Side-chain replacements in a minibinder against a deazaflavin-dependent oxidoreductase

The target is a nitroreductase family deazaflavin-dependent oxidoreductase from the Terrabacteria group.

Target sequence: MGLGSKLRIGWLYTINHSLNRLTGRWARQGSEHFSIVRTVGRKSGKTFETPIIVRPIEGGFVCELTYGPEVNWYRNLVAANGGEIVHNGVTTKIVGLEPMTTAEGIAAFTPFQRRVLRMLKRTHFVKLIAA

Starting minibinder, which serves as the first template: MEERLRRLREQYEELEELLEGYRREVEEEDGDESLLRLISLAASLARQMRDNAGPDLDDMDAAGFVIVFILLEEIDRRRRRRRRRRRR

This is the structural model for those sequences.
Amino acid sequence: MGLGSKLRIGWLYTINHSLNRLTGRWARQGSEHFSIVRTVGRKSGKTFETPIIVRPIEGGFVCELTYGPEVNWYRNLVAANGGEIVHNGVTTKIVGLEPMTTAEGIAAFTPFQRRVLRMLKRTHFVKLIAA
Amino acid sequence: MEERLRRLREQYEELEELLEGYRREVEEEDGDESLLRLISLAASLARQMRDNAGPDLDDMDAAGFVIVFILLEEIDRRRRRRRRRRRR
């Protein structure tokens, strides 16, 4: 880890700390705009909580992978074949993962969300299978 | 990795342009100070995410995008409510 990476992490930590209270309160108060995914670190065994945007569907949730499948929270979810989603104040156990096509995944989002996701050319969608 | 990072920066630039468009719209119509502050916050965060995106993507980078996206959705919601009131 180089010096430039440590400075970048410091800036992101400051931003995340300032906004983390809003995201935590929003999720716990039943906000329908985003969710928290809870995963267990594949090396550390620690629990991590990451804000994500999901849409409920039959059998689980659709999630857009903002940074693709290489992000740590998703890799942890894959390694454990699951985790938990806190959405609208309700905790749901996730027991499986299925890739989705862009067409299938984007259809679960609101019209505004779809416009932004299409504008950004997002293509990584996954179904989080509820227990 | 480098291609994905370039795409990510381009995506934040597109979000910044969208937000600048919303700012001009609000300033031209009624100059709603509360909404302008929200737009400025979202634009500032998007710029910071673009400028600080690195090759070692992590959960903080992902969380930053989610926060920008949530702010943008709230801005759009307020914007549409204002337009409905003006039409009445």
């Amino acid at each position: 880890m180089g010096l430039g990476s440590k400075l970048r992490i410091g800036w992101l930590y400051t931003i995340n700390h300032s906004l983390n209270r809003l995201t935590g309160r929003w999720a716990r108060q039943g906000s329908e705009h985003f969710s928290i995914v809870r995963t267990v670190g594949r090396k550390s065994g620690k629990t991590f909580e990451t804000p994500i945007i999901v849409r409920p569907i039959e059998g689980g949730f659709v999630c857009e992978l903002t940074y693709g499948p290489e992000v740590n929270w998703y890799r942890n979810l894959v390694a454990a074949n699951g985790g938990e989603i806190v959405h609208n104040g309700v905790t749901t156990k996730i027991v499986g993962l299925e890739p989705m096509t862009t067409a299938e995944g984007i259809a679960a989002f609101t019209p505004f969300q779809r416009r932004v996701l299409r504008m950004l050319k997002r293509t990584h969608f996954v179904k989080l299978i509820a227990a | 990795m480098e291609e994905r990072l370039r795409r990510l920066r381009e995506q934040y630039e597109e979000l910044e342009e969208l937000l600048e468009g919303y700012r001009r719209e609000v300033e031209e119509e009624d100059g709603d100070e509360s909404l302008l502050r929200l737009i400025s916050l979202a634009a500032s965060l998007a710029r910071q995410m673009r400028d600080n995106a690195g090759p070692d993507l992590d959960d903080m980078d992902a969380a930053g995008f989610v926060i920008v996206f949530i702010l943008l959705e709230e801005i759009d919601r307020r914007r549409r409510r204002r337009r409905r009131r003006r039409r009445r």

All structures and outcomes described here are computed rather than measured, and real binding may differ.

The first mutant, Leu18 to Met, is expected to leave affinity about the same, so the template is kept. Leu18, in the binder's first helix, only grazes target Met119, whereas methionine reaches target Phe112 and Val116. Binder Glu73 also gains a hydrogen bond to target Gln113, but these additions bring no evident benefit.

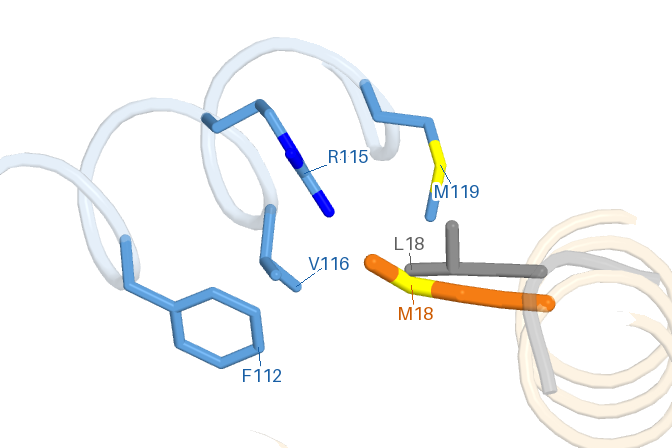
Leu18 to Met, with the old side chain in gray, the new one in orange, and target Phe112, Arg115, Val116 and Met119 in blue. Dashes in these pictures mark polar contacts in a single prediction; the text goes by what most predictions agree on, which may be fewer bonds.

Leu72 to Lys, in the third helix, is strongly disfavored by the calculation. The leucine rests against target Phe112, and the mutant cannot be placed reliably on the target. A charged side chain is probably a poor partner for this aromatic ring.

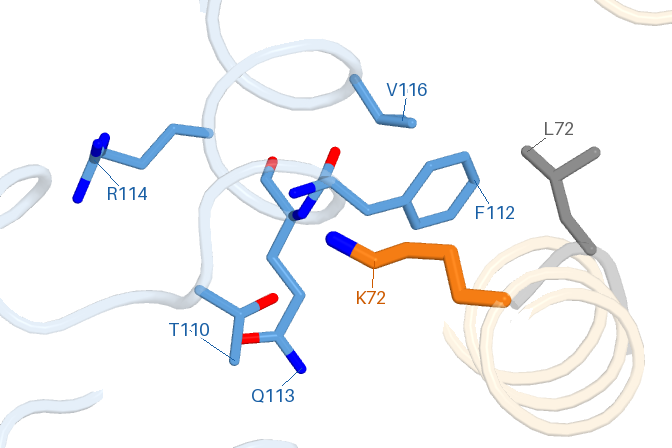
Leu72 to Lys, overlaid on the template's pose, near target Phe112, Gln113 and Val116.

Changing Asp76 to Pro is expected to reduce affinity greatly. Asp76 also lies against target Phe112, and no dependable complex emerges with proline. Lacking a backbone amide hydrogen, proline may disrupt the third helix.

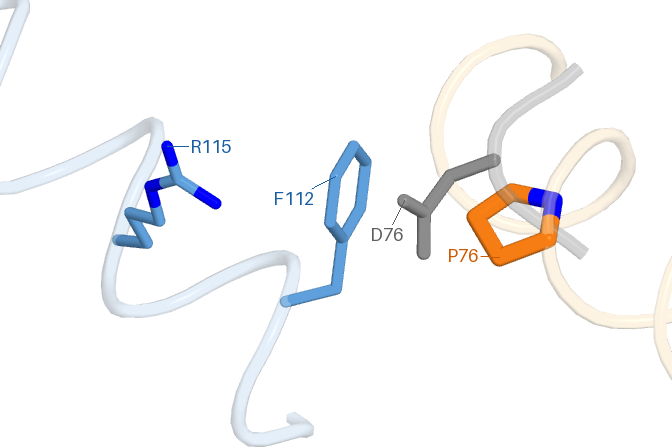
Asp76 to Pro beside target Phe112 and Arg115.

The mutant combining Leu15 to Glu with Glu73 to Asn is expected to be a much weaker binder. In the template, Leu15 meets target Leu120 and Glu73 meets target His33, while the mutant's placement is uncertain. A charge next to Leu120 could be costly, but the two effects cannot be separated.

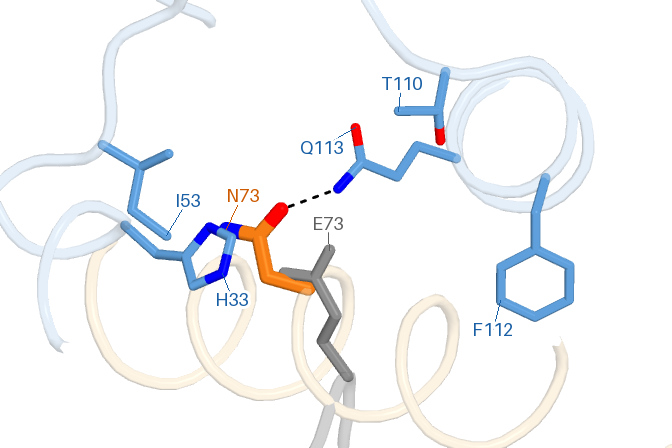
Glu73 to Asn near target His33, Phe112 and Gln113.

Phe69 to Trp makes little difference to predicted affinity and is not carried forward. The larger ring keeps the contacts with target Ile53, Gln113 and Val116 and adds Leu117. This mostly nonpolar site, which faces the binder's third helix, seems to accept extra bulk without rewarding it.

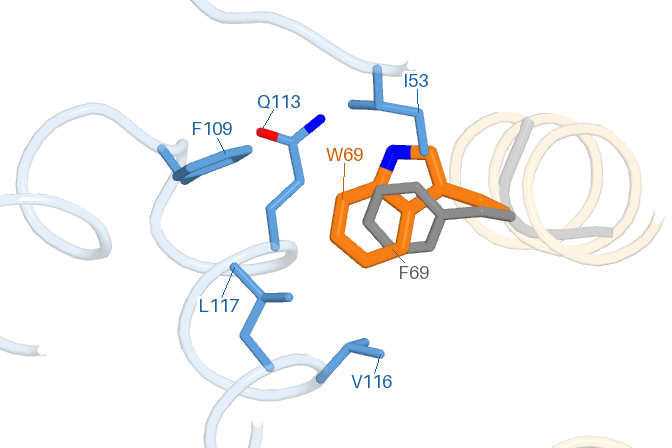
Phe69 to Trp among target Ile53, Gln113, Val116 and Leu117.

Ala63 to Asp is expected to reduce affinity. Aspartate retains alanine's contact with target Pro51 and forms a salt bridge with target Arg8, but binder Asp59 loses its hold on target Trp73, and binder Met49 leaves target Leu12. The new ion pair may come at the price of a poorer fit around it.

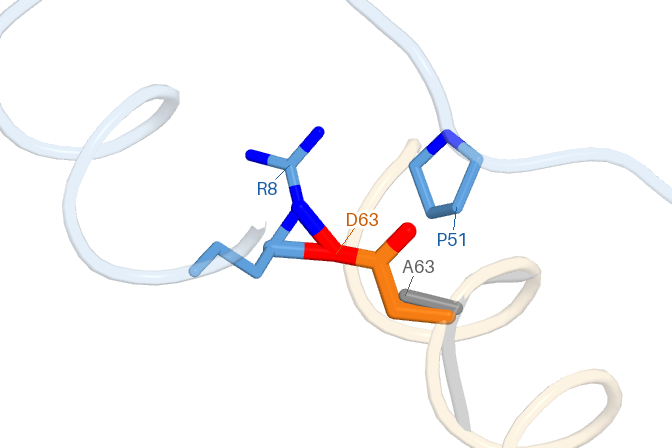
Ala63 to Asp near target Arg8 and Pro51, with the template overlaid on the new pose.

The calculation heavily disfavors Met49 to Gln, in the second helix. Methionine lies against target Leu12, and the mutant has no well-defined binding mode. Since glutamine is similar in length, its polarity is the likelier problem.

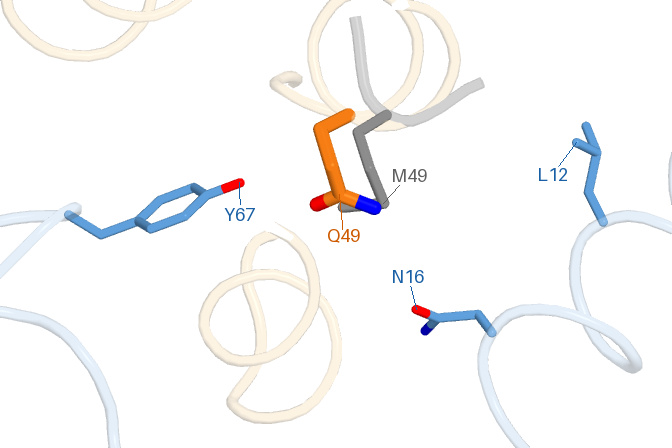
Met49 to Gln near target Leu12, Asn16 and Tyr67.

Asn52 to Gly is expected to give a far weaker binder. The asparagine sits against target Arg8, and the modelled complex becomes unreliable without it. Glycine removes the side chain and may also loosen the second helix.

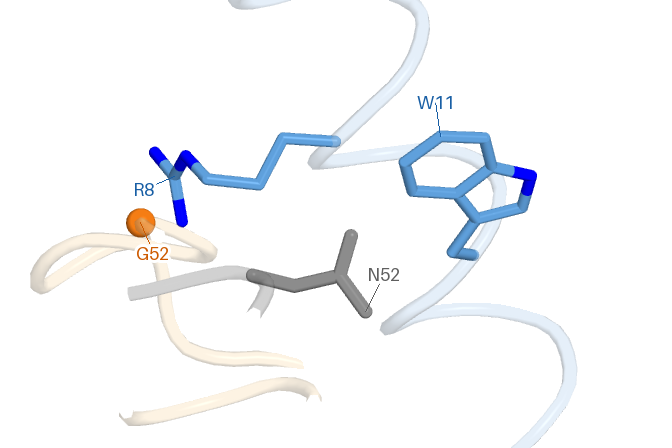
Asn52 to Gly, overlaid on the template's pose, beside target Arg8 and Trp11.

With Glu73 to Lys, predicted affinity falls sharply. Glutamate contacts target His33, but the lysine mutant yields no trustworthy arrangement for comparison. A long, positively charged side chain may be unsuitable here.

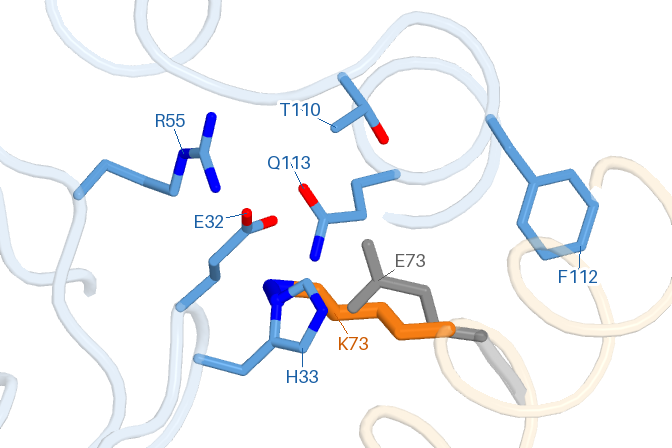
Glu73 to Lys near target Glu32, His33, Arg55 and Gln113.

Phe65 to Ile is strongly disfavored by the calculation. The ring spans target Thr66, Leu120 and Arg122, and with isoleucine the binder's position is unresolved. A shorter, branched side chain probably cannot cover the same surface.

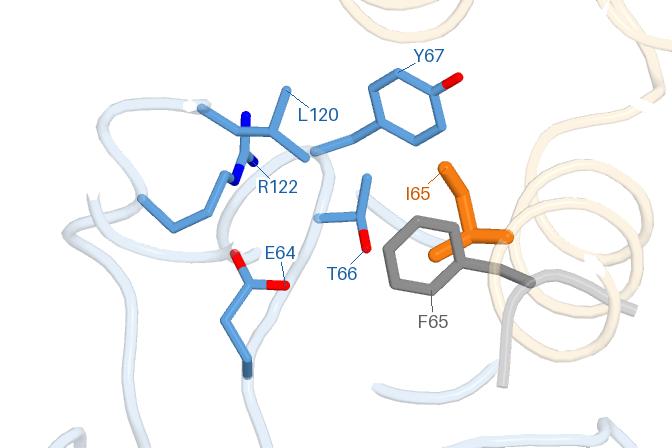
Phe65 to Ile among target Thr66, Tyr67, Leu120 and Arg122.

Ala62 to Val is expected to enhance affinity, and this mutant becomes the template. Alanine, early in the third helix, only skims target Tyr67, Val71 and Trp73, while valine settles against Tyr67 and Val71, plausibly filling a nonpolar gap. A few contacts elsewhere lapse, including that of binder Met49 with target Leu12. The hydrogen bond from binder Glu73 to target Gln113 appears too, but it also arose in the neutral mutants and is a less likely cause.

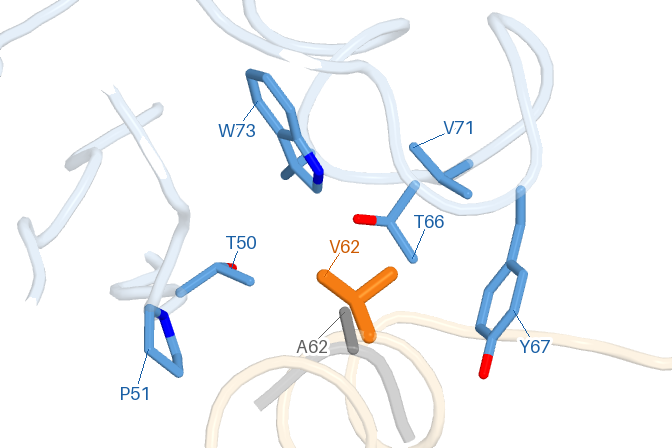
Ala62 to Val among target Thr66, Tyr67, Val71 and Trp73.

On this template, Asp59 to Ile is expected to reduce affinity greatly. Aspartate forms hydrogen bonds with target Thr50 and the backbone of target Asn72 and Trp73. Isoleucine instead touches target Arg8, Thr50 and Pro51, and its side chain cannot make such bonds, which suggests that a polar anchor has been lost.

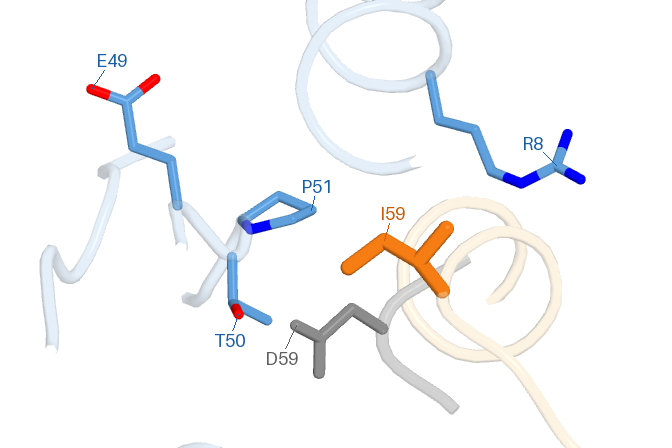
Asp59 to Ile near target Arg8, Thr50 and Pro51, with the template overlaid on the new pose.

Gln11 to Glu is favored by the calculation and joins Val62 in the template. Contact with target Leu120 persists, although the hydrogen bond to its backbone goes, and a hydrogen bond with target Arg122 becomes a salt bridge. Complementing the arginine's charge with little change in shape probably explains the gain.

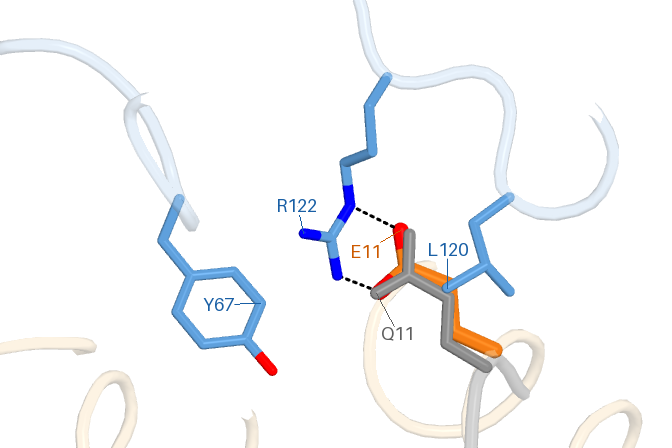
Gln11 to Glu beside target Tyr67, Leu120 and Arg122.

Together, Ile67 to Ala and Glu74 to Arg are expected to make a weaker binder. Binder position 67 has only marginal contact, with target Leu12 before and Leu19 after, and position 74 stays against target Trp26. These local contacts do not explain the result, though farther away binder Asp58 and Asp59 lose hydrogen bonds to the backbone of target Asn72.

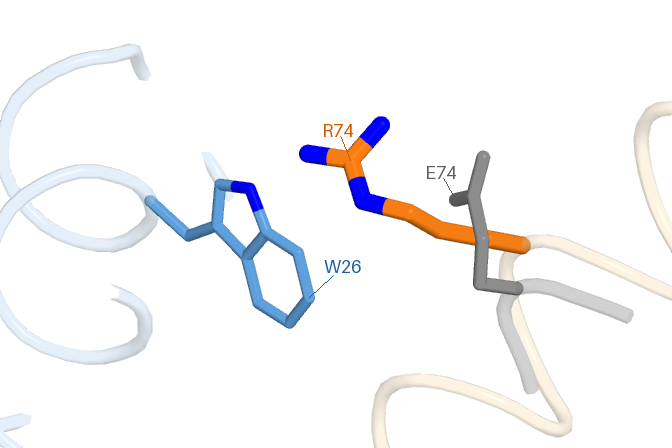
Glu74 to Arg beside target Trp26.

Phe69 to Tyr brings a large drop in expected affinity. Both rings contact target Ile53, Gln113 and Val116, so the cause is not obvious. The hydroxyl may be poorly accommodated in a site that accepts phenylalanine and tryptophan, and binder Asp58 and Asp59 also lose contacts with target Asn72.

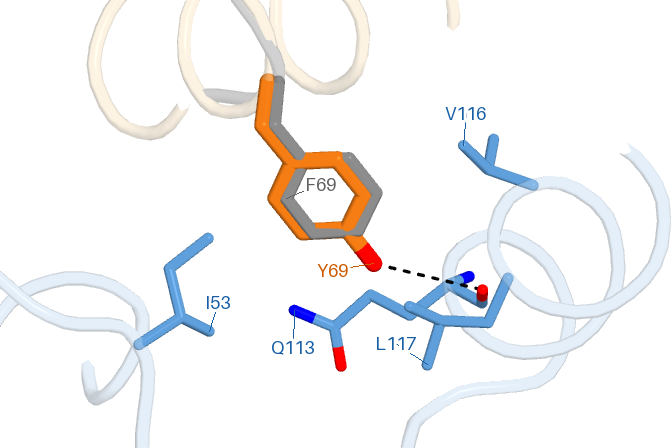
Phe69 to Tyr among target Ile53, Gln113, Val116 and Leu117.

The mutant with Ile70 to Ala and Glu73 to Thr is expected to be a stronger binder and becomes the template. Ala70 keeps isoleucine's contact with target Phe34 and adds Trp26. Thr73 gives up target Phe112 but retains the contact with His33 and the hydrogen bond to Gln113. Binder Leu71 now meets target Trp26, and binder Glu74 forms a hydrogen bond with target His33. Smaller side chains may let the helix sit closer, although neither replacement can be credited alone.

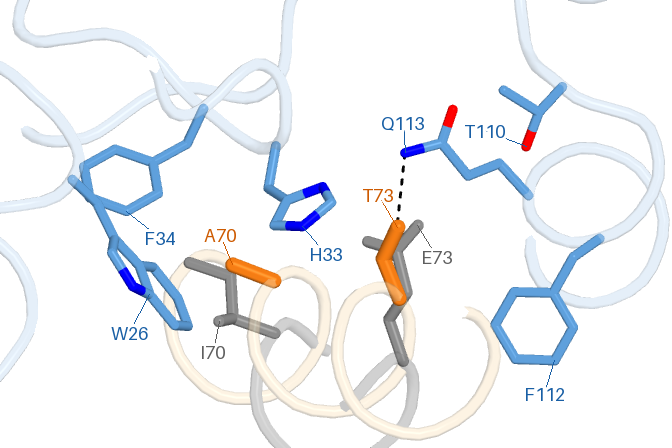
Ile70 to Ala and Glu73 to Thr near target Trp26, His33, Phe34 and Gln113.

Pairing Phe65 to Met with Phe69 to Met is disfavored by the calculation. Met65 keeps target Thr66 and Tyr67 but loses Ile53, Leu120 and Arg122. Met69 keeps target Ile53 but exchanges Gln113, Val116 and Leu117 for Leu120. Flexible chains seem to fill this surface less well than rings, though each replacement's share is unknown.

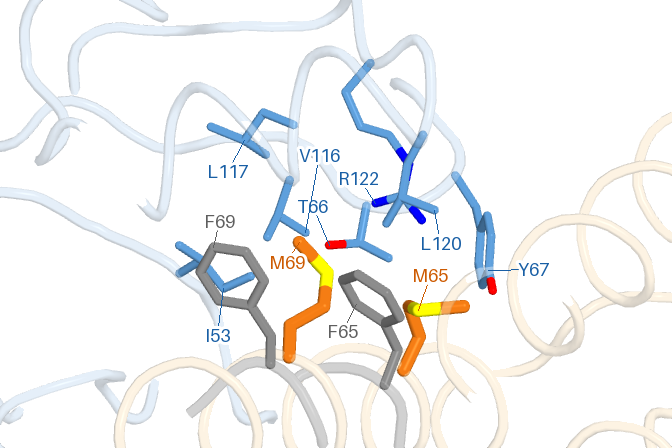
Phe65 to Met and Phe69 to Met among target Ile53, Tyr67, Val116, Leu120 and Arg122.

The best design overall carries Gln11 to Glu, Ala62 to Val, Ile70 to Ala and Glu73 to Thr, and is expected to be a much stronger binder than the starting design.

Final sequence: MEERLRRLREEYEELEELLEGYRREVEEEDGDESLLRLISLAASLARQMRDNAGPDLDDMDVAGFVIVFALLTEIDRRRRRRRRRRRR

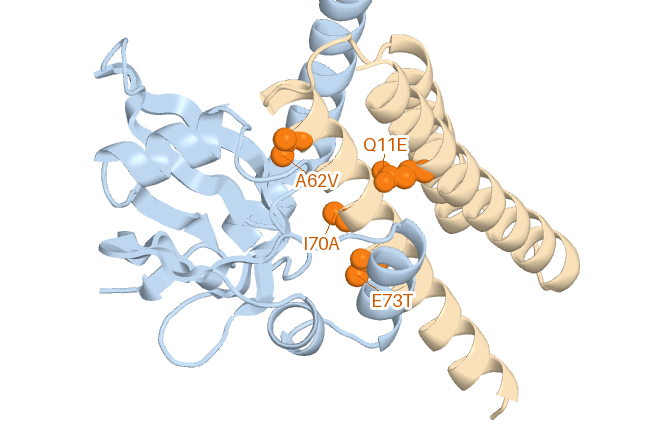
The final complex, with the target in pale blue, the binder in pale orange and side chains that differ from the start as orange spheres.

Against this target, the predictions favor an interface carried mainly by the binder's third helix. Its nonpolar center has Val62 against target Thr66 and Val71, Phe65 and Phe69 over target Ile53 and its neighbors, and Leu72 against target Phe112. Small side chains at binder positions 70 and 73 are favored as a pair near target Trp26, His33 and Phe34. Acidic residues suit binder position 59, which meets the backbone of target Asn72 and Trp73, and position 11, opposite target Arg122. The predictions also favor keeping Met49 and Asn52 in the second helix.

They disfavor lysine at binder position 72 or 73, proline or glycine at the helical positions tested, isoleucine at 59 or 65, and methionines in place of both central rings. Position 69 tolerates tryptophan but not tyrosine. An added salt bridge is not enough in itself: glutamate at 11 is favored, whereas aspartate at 63, which comes with the loss of other contacts, is not.